Biochemist: The target is Replication factor A protein 3 from Chloropicon, or possibly one domain of it: MESGMDCSEPTPRVNYDIMQRYIGRKVRLVCKVEEWSGDSLKASTCDGQTVFIKPKQGSQYDTQFVEIEGVVENNTTVQEESYTAFGDSFDMQNYNKLCELSNGPVQELFL

The starting design is a 74-residue minibinder: GEPLQRYLLRITIEKNGELKSRFVFEVRRSDRKVRDGAPIIVREFAADMDPDTEVFVDVENLDTGEEFRTEAVR

Folding the sequences together gives this model.
């Protein structure tokens, strides 16, 4: 029994290019930490673009790679709602391909 | 239509026997969508990878306990 709406759709995993489709919406974005000031995170995406993360109160980005779950506020800015530390080693190229597949050829499986 | 079930999908990429990436998803989809999608994931990941890289997707149906694996043809 399937309705016309997919109630189980997860939050999309995005790279910078895909993120542009989701302004105003919640996404998952893996970030390589470039500069962290406590007030703003400057980060690189898995497709090589610079973004700025507004931290949630109390967040501390202590590893090189973090996954940000948050709302895209504009072309370059995401407001964090939660994060997961991914450690200091992460394959951004493979993740970029996952982002593209999950928002393209297999999007009906993921979205 | 077809009933929705819970599936755990694990995408594994190994090179020379070493784990390079593993991505894990829980999705709620019909059996047909999962069985149609897993080979596409494997094929698309494998398309640009060198010949000593292995790609496979493990699928577990969390509602029935059934499992299967789809892997790239080298």
């Amino acid at each position: 029994m399937e309705s016309g709406m997919d109630c189980s759709e997860p939050t999309p995993r995005v790279n910078y290019d895909i993120m542009q489709r989701y302004i105003g919406r919640k996404v998952r974005l893996v970030c390589k930490v470039e500069e962290w000031s406590g007030d703003s995170l400057k980060a690189s995406t898995c497709d090589g673009q610079t973004v700025f993360i507004k931290p949630k109160q109390g967040s501390q980005y202590d590893t090189q790679f973090v996954e940000i779950e948050g709302v895209v506020e504009n072309n370059t800015t995401v407001q964090e709602e939660s994060y997961t530390a991914f450690g200091d080693s992460f394959d951004m190229q493979n993740y970029n391909k996952l982002c593209e597949l999950s928002n393209g050829p297999v999007q009906e499986l993921f979205l | 239509g077809e009933p929705l079930q819970r599936y755990l999908l694990r995408i594994t990429i190994e090179k020379n026997g070493e784990l390079k990436s593993r991505f894990v998803f829980e999705v709620r989809r019909s059996d047909r969508k999962v069985r149609d999608g897993a080979p596409i994931i494997v094929r698309e990941f494998a398309a640009d990878m060198d010949p000593d890289t292995e790609v496979f997707v493990d699928v577990e149906n969390l509602d029935t306990g059934e499992e299967f694996r789809t892997e790239a043809v080298r």

How does it sit?

Structural biologist: All structures and outcomes here are computed, with none measured experimentally. The binder presents two strands and a helix. From the strands, F23 and F25 cover a largely hydrophobic target patch that includes F90, Y95, L98 and F110, while R29 hydrogen-bonds to the backbone of the target's tail. From the helix, I41 meets target V106 and F110, F45 meets L98 and L101, and D48 forms a salt bridge with K97. Each candidate is compared with the template, the best design so far.

Biochemist: What does E2→N/F23→Y/R29→K/I40→M do to the binder?

Structural biologist: Predicted affinity falls sharply, and no reliable pose emerges. Tyrosine adds a hydroxyl where F23 nestles among target F90, Y95 and L98. Burying that polar group could be costly, but the other changes may also contribute.

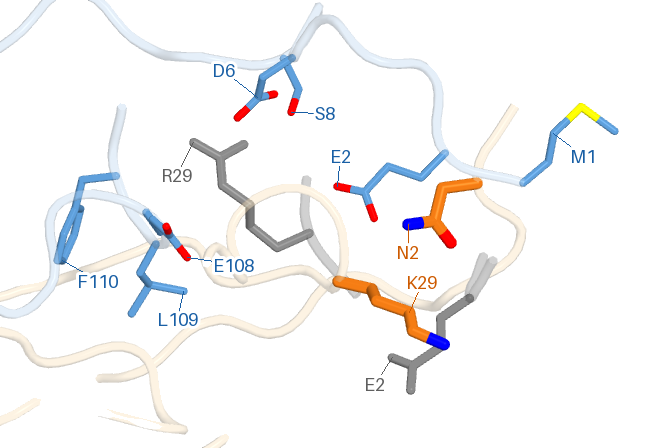
R29→K and E2→N overlaid on the template pose near target E108, L109 and F110, with old side chains gray, new ones orange and target residues blue. Throughout, dashed lines are the polar contacts of just the one model drawn; the text counts only contacts that most of the models share.

Biochemist: And L4→I/R28→E/E44→I?

Structural biologist: Again predicted affinity falls steeply, leaving the placement uncertain. Binder L4 and R28 have no stable target contacts, whereas E44 rests on target L101 and hydrogen-bonds through its backbone to K97. That makes E44→I the likeliest suspect.

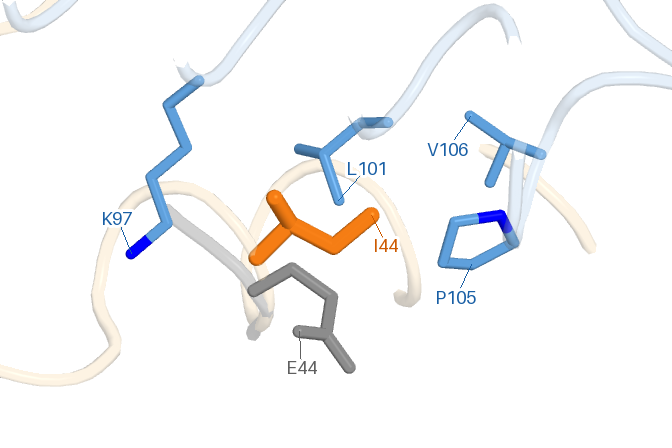
E44→I overlaid on the template pose beside target K97, L101, P105 and V106.

Biochemist: What about F25→M alone?

Structural biologist: Predicted affinity falls. Methionine, on the second strand, touches the same target residues as phenylalanine: R13, L98 and F110. The contacts don't explain the loss, though a flexible chain may fill this space less snugly than a ring.

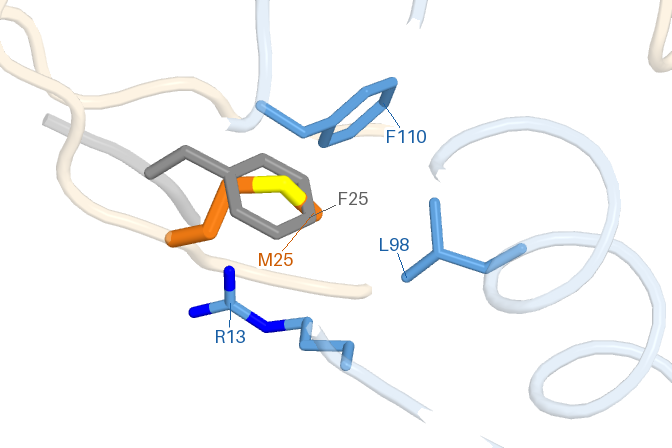
F25→M with target R13, L98 and F110.

Biochemist: How does F23→Y/F25→I/V27→W/G37→M fare?

Structural biologist: There is a large fall in predicted affinity and no dependable pose. Both of the strand's central phenylalanines change, and bulky side chains replace V27 and G37, which only graze the target around L109. Crowding is plausible, but no single cause stands out.

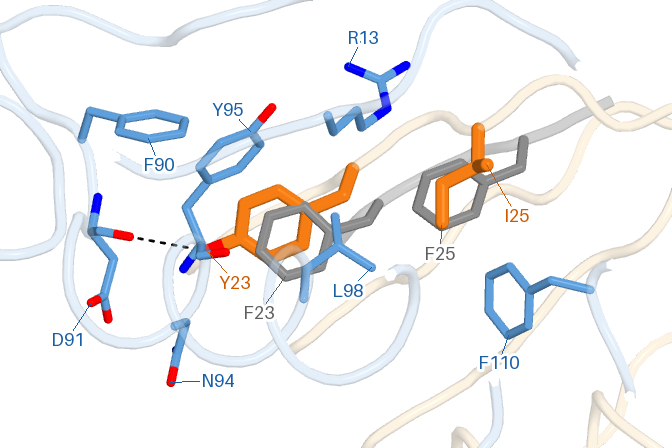
F23→Y and F25→I among target R13, F90, Y95, L98 and F110.

Biochemist: Suppose we take L4→F/R29→E/D48→N.

Structural biologist: Predicted affinity falls a long way, and the model cannot settle on a pose. Binder R29 donates hydrogen bonds to the backbone of target E108, L109 and L111, which glutamate's side chain cannot do. Asparagine at 48 also gives up the charge that pairs with target K97.

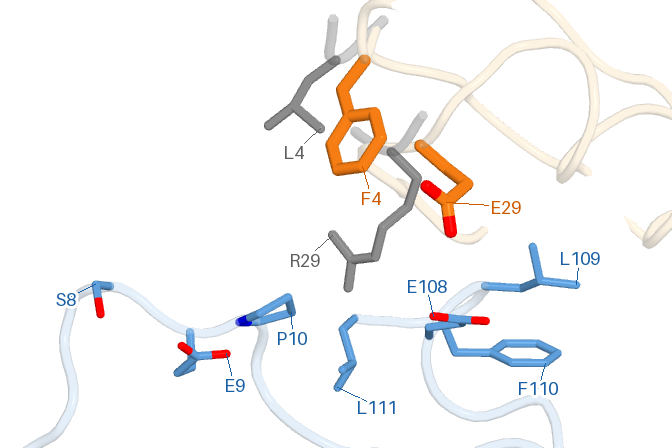
R29→E and L4→F near target P10, E108, L109 and L111.

Biochemist: What happens with just E44→K?

Structural biologist: That is enough for predicted affinity to fall sharply, with no convincing pose. This helix position lies by target K97 and L101. I infer that glutamate's negative charge suits the neighboring lysine, while a positive charge is repelled.

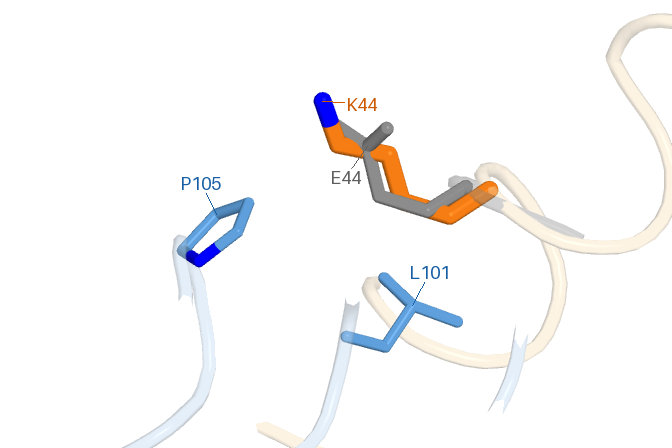
E44→K beside target L101 and P105.

Biochemist: And K33→Y, on the helix?

Structural biologist: Predicted affinity falls. Lysine only brushes target E108 and L109. Tyrosine packs against E108, and binder S21 and R29 add packing on target N94 and L111. The extra contact doesn't pay, perhaps because a positive charge near E108 is lost.

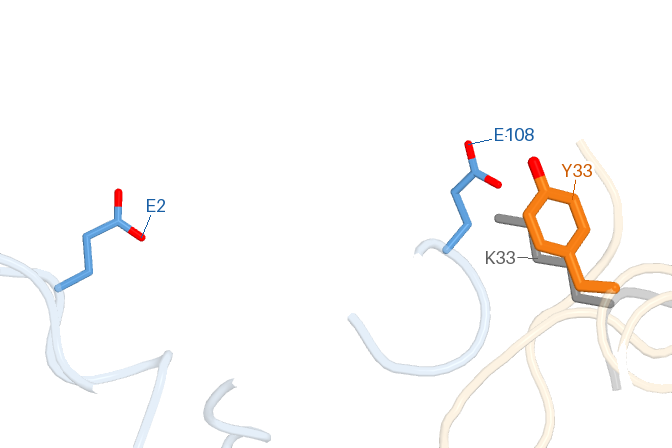
K33→Y with target E2 and E108.

Biochemist: What comes of G1→I/R28→K/K33→N/E44→F?

Structural biologist: A steep fall in predicted affinity, without a trustworthy pose. Binder G1 and R28 make no lasting target contact, but charges disappear at 33 and 44. The result fits a preference for glutamate at 44 without isolating it.

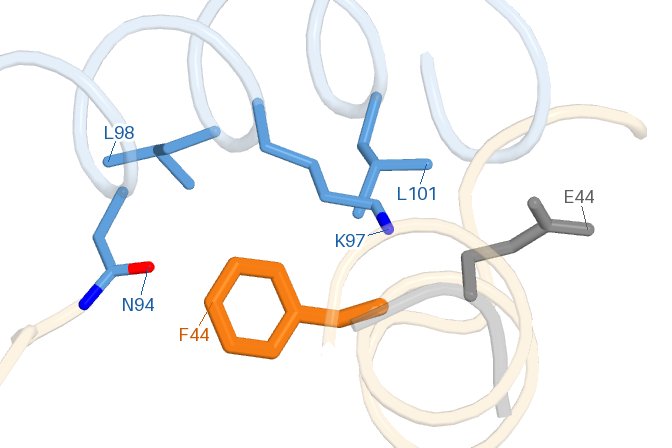
E44→F overlaid on the template pose near target N94, K97, L98 and L101.

Biochemist: How about R29→K/P39→A/I40→R/D48→M?

Structural biologist: Predicted affinity rises, and this becomes the template. K29 keeps the hydrogen bonds to the backbone of target E108 and L111, though not L109. R40 packs on target V106 as isoleucine did, and M48 lies against K97 in place of the salt bridge. A39 has no stable target contact but may steady the helix better than proline. Binder V34 loses its packing on target L109, and E44 its hydrogen bond to K97. The credit cannot be divided among these changes.

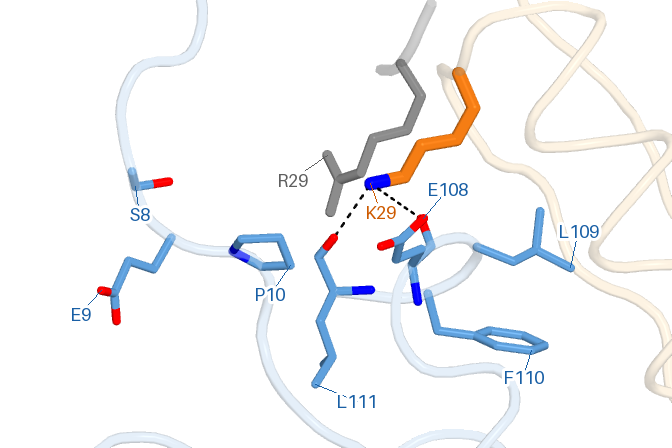
R29→K with target E108, L109, F110 and L111.

Biochemist: On that template, what does I13→L/K15→E/F25→M give?

Structural biologist: Another rise in predicted affinity, so all three are kept. L13 still meets target N94, and E15 stays off the interface. F25 packs only on target F110 in the template, whereas M25 also reaches L98. Binder L9 and V27 gain contact with F110, and I11 with L98, although S21 loses its hydrogen bond to N94. The strands seem to settle differently. Since F25→M alone was unfavorable earlier, its effect may depend on its surroundings.

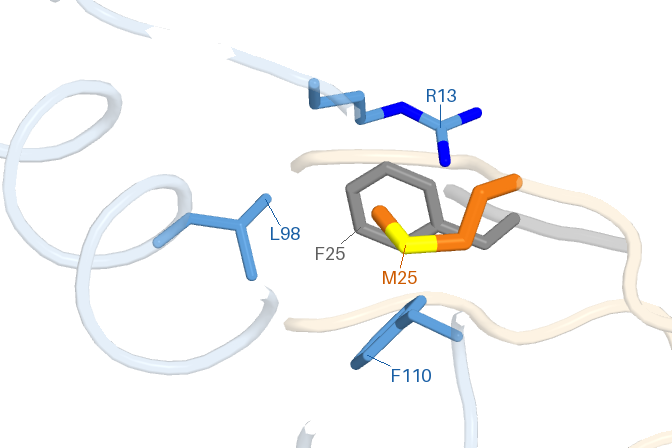
F25→M beside target R13, L98 and F110.

Biochemist: And I41→L by itself?

Structural biologist: Predicted affinity rises, making this the new template. Both side chains touch target V106, L109 and F110, but leucine branches farther from the backbone and may fit better while favoring the helix. Binder F23 gains contact with target D91, and E44 with V106, while R40 lets go of P105 and V34 of L109, a contact it had regained.

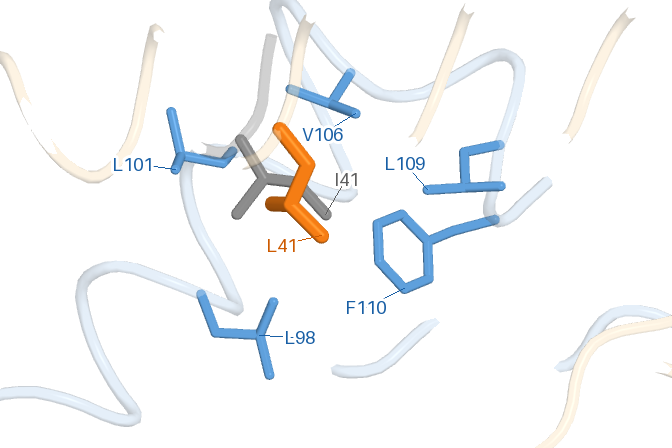
I41→L among target L98, L101, V106, L109 and F110.

Biochemist: Where does L9→K/L13→I/K29→Y/R40→Y lead?

Structural biologist: To a large fall in predicted affinity. K9 hardly reaches target F110, where leucine packed on both it and L109. Y29 bonds to the backbone of F110 instead of E108 and L111, and binder M25 loses L98 and F110. I13 still touches target N94, Y40 spreads onto L101 and F110, and new polar links form, including a salt bridge from binder K20 to target D91. These apparently cannot replace the lost packing and tail bonds.

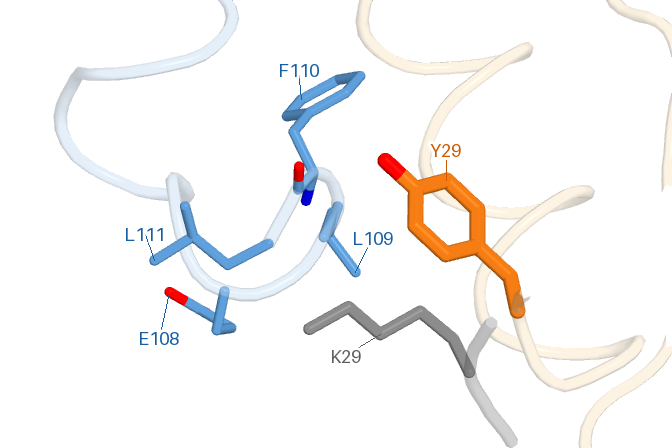
K29→Y with target E108, L109, F110 and L111.

Biochemist: What of A38→V?

Structural biologist: Predicted affinity holds about level, so alanine stays. Valine reaches from the helix to pack on target L109, which alanine only skims, while binder F23 loses contact with D91. The extra bulk seems tolerated but unrewarded.

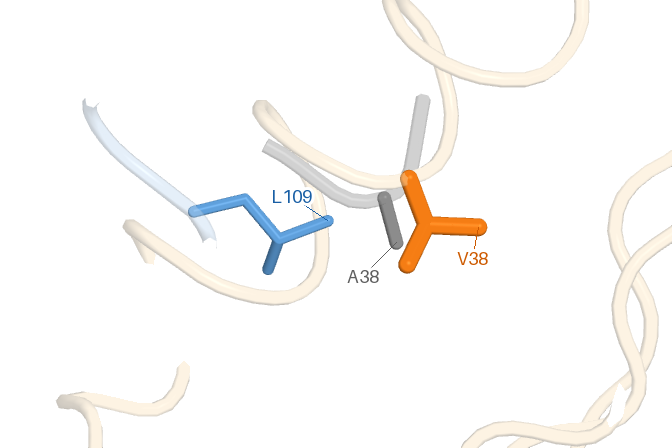
A38→V next to target L109.

Biochemist: And F23→V/L41→Y/F45→Q/M48→N?

Structural biologist: Predicted affinity falls heavily, and no credible pose remains. Valine shrinks the side chain facing target F90 and Y95, and tyrosine enlarges the one facing V106 and F110. Glutamine and asparagine put polar groups against L101. Together they probably disrupt the hydrophobic center.

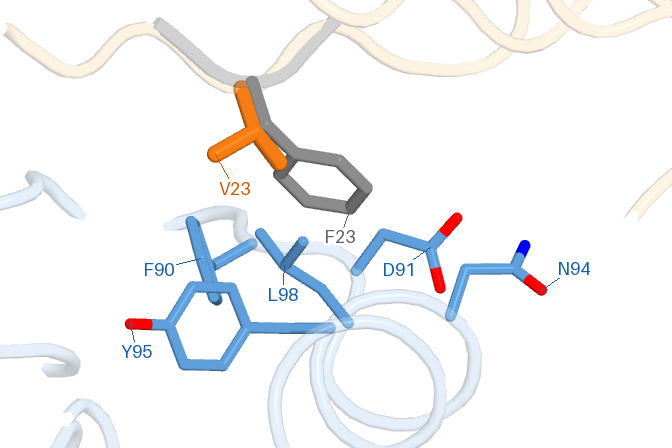
F23→V overlaid on the template pose among target F90, D91, N94, Y95 and L98.

Biochemist: What does F23→P do alone?

Structural biologist: It brings a sharp fall in predicted affinity, with the pose unresolved. The phenyl ring spans target F90, D91, N94, Y95 and L98. Proline cannot cover that area and lacks the backbone NH used in strand pairing, so both packing and fold may suffer.

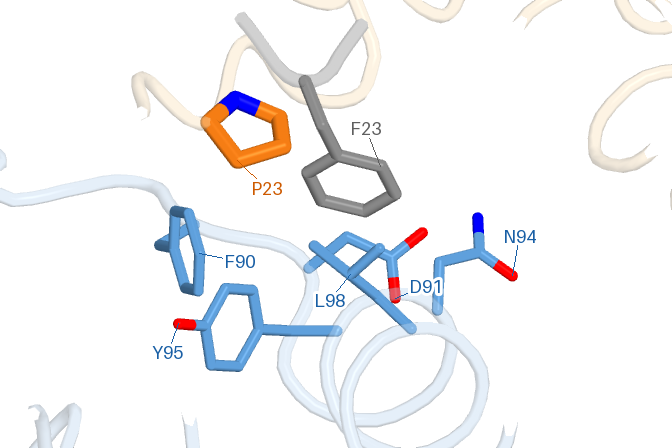
F23→P with target F90, D91, N94, Y95 and L98.

Biochemist: And L9→K/V27→L/R28→H/F45→M?

Structural biologist: Predicted affinity falls far, with no secure pose. Lysine again puts charge where binder L9 meets target L109 and F110. V27→L adds bulk by F110, and F45→M removes a ring from K97, L98 and L101. Any of these could contribute, while R28 has no steady contact to lose.

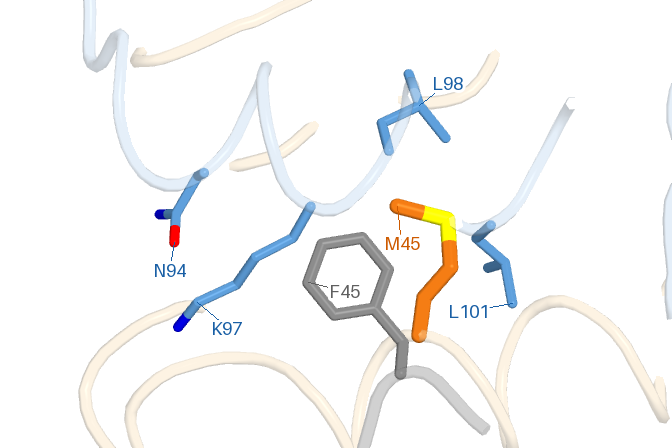
F45→M near target N94, K97, L98 and L101.

Biochemist: Which design comes out best overall?

Structural biologist: The one carrying I13→L/K15→E/F25→M/R29→K/P39→A/I40→R/I41→L/D48→M. Its modelled interface is confident, and its predicted affinity is far above the starting design's.

Its sequence is: GEPLQRYLLRITLEENGELKSRFVMEVRKSDRKVRDGAARLVREFAAMMDPDTEVFVDVENLDTGEEFRTEAVR

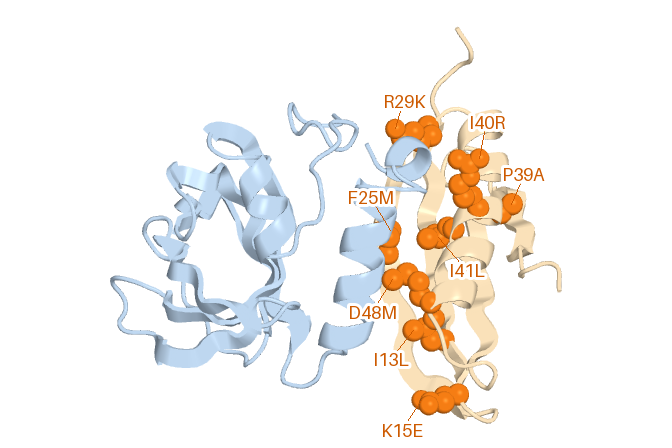
The whole final complex, with the target pale blue, the binder pale orange and side chains that differ from the start as orange spheres.

Biochemist: So what does this target want from a binder?

Structural biologist: The predictions favor a continuous hydrophobic face over target L98, L101, V106, L109 and F110. On the binder's strands, that means phenylalanine at 23, reaching to target F90 and Y95, with nonpolar side chains at 9, 11, 25 and 27. On the helix, they favor leucine at 41, with F45 and M48 lying along target K97 and L101. At the edges, they favor a positive hydrogen-bond donor at binder 29 for the backbone of the target's tail, and glutamate at 44.

They argue against proline at 23, lysine at 44 and tyrosine at 33. Less certainly, since the evidence comes from combined changes, they disfavor charge at 9, glutamate at 29 and polar replacements in the hydrophobic center. Extra contact alone does not ensure a predicted gain, and methionine at 25 should be judged together with its neighbors.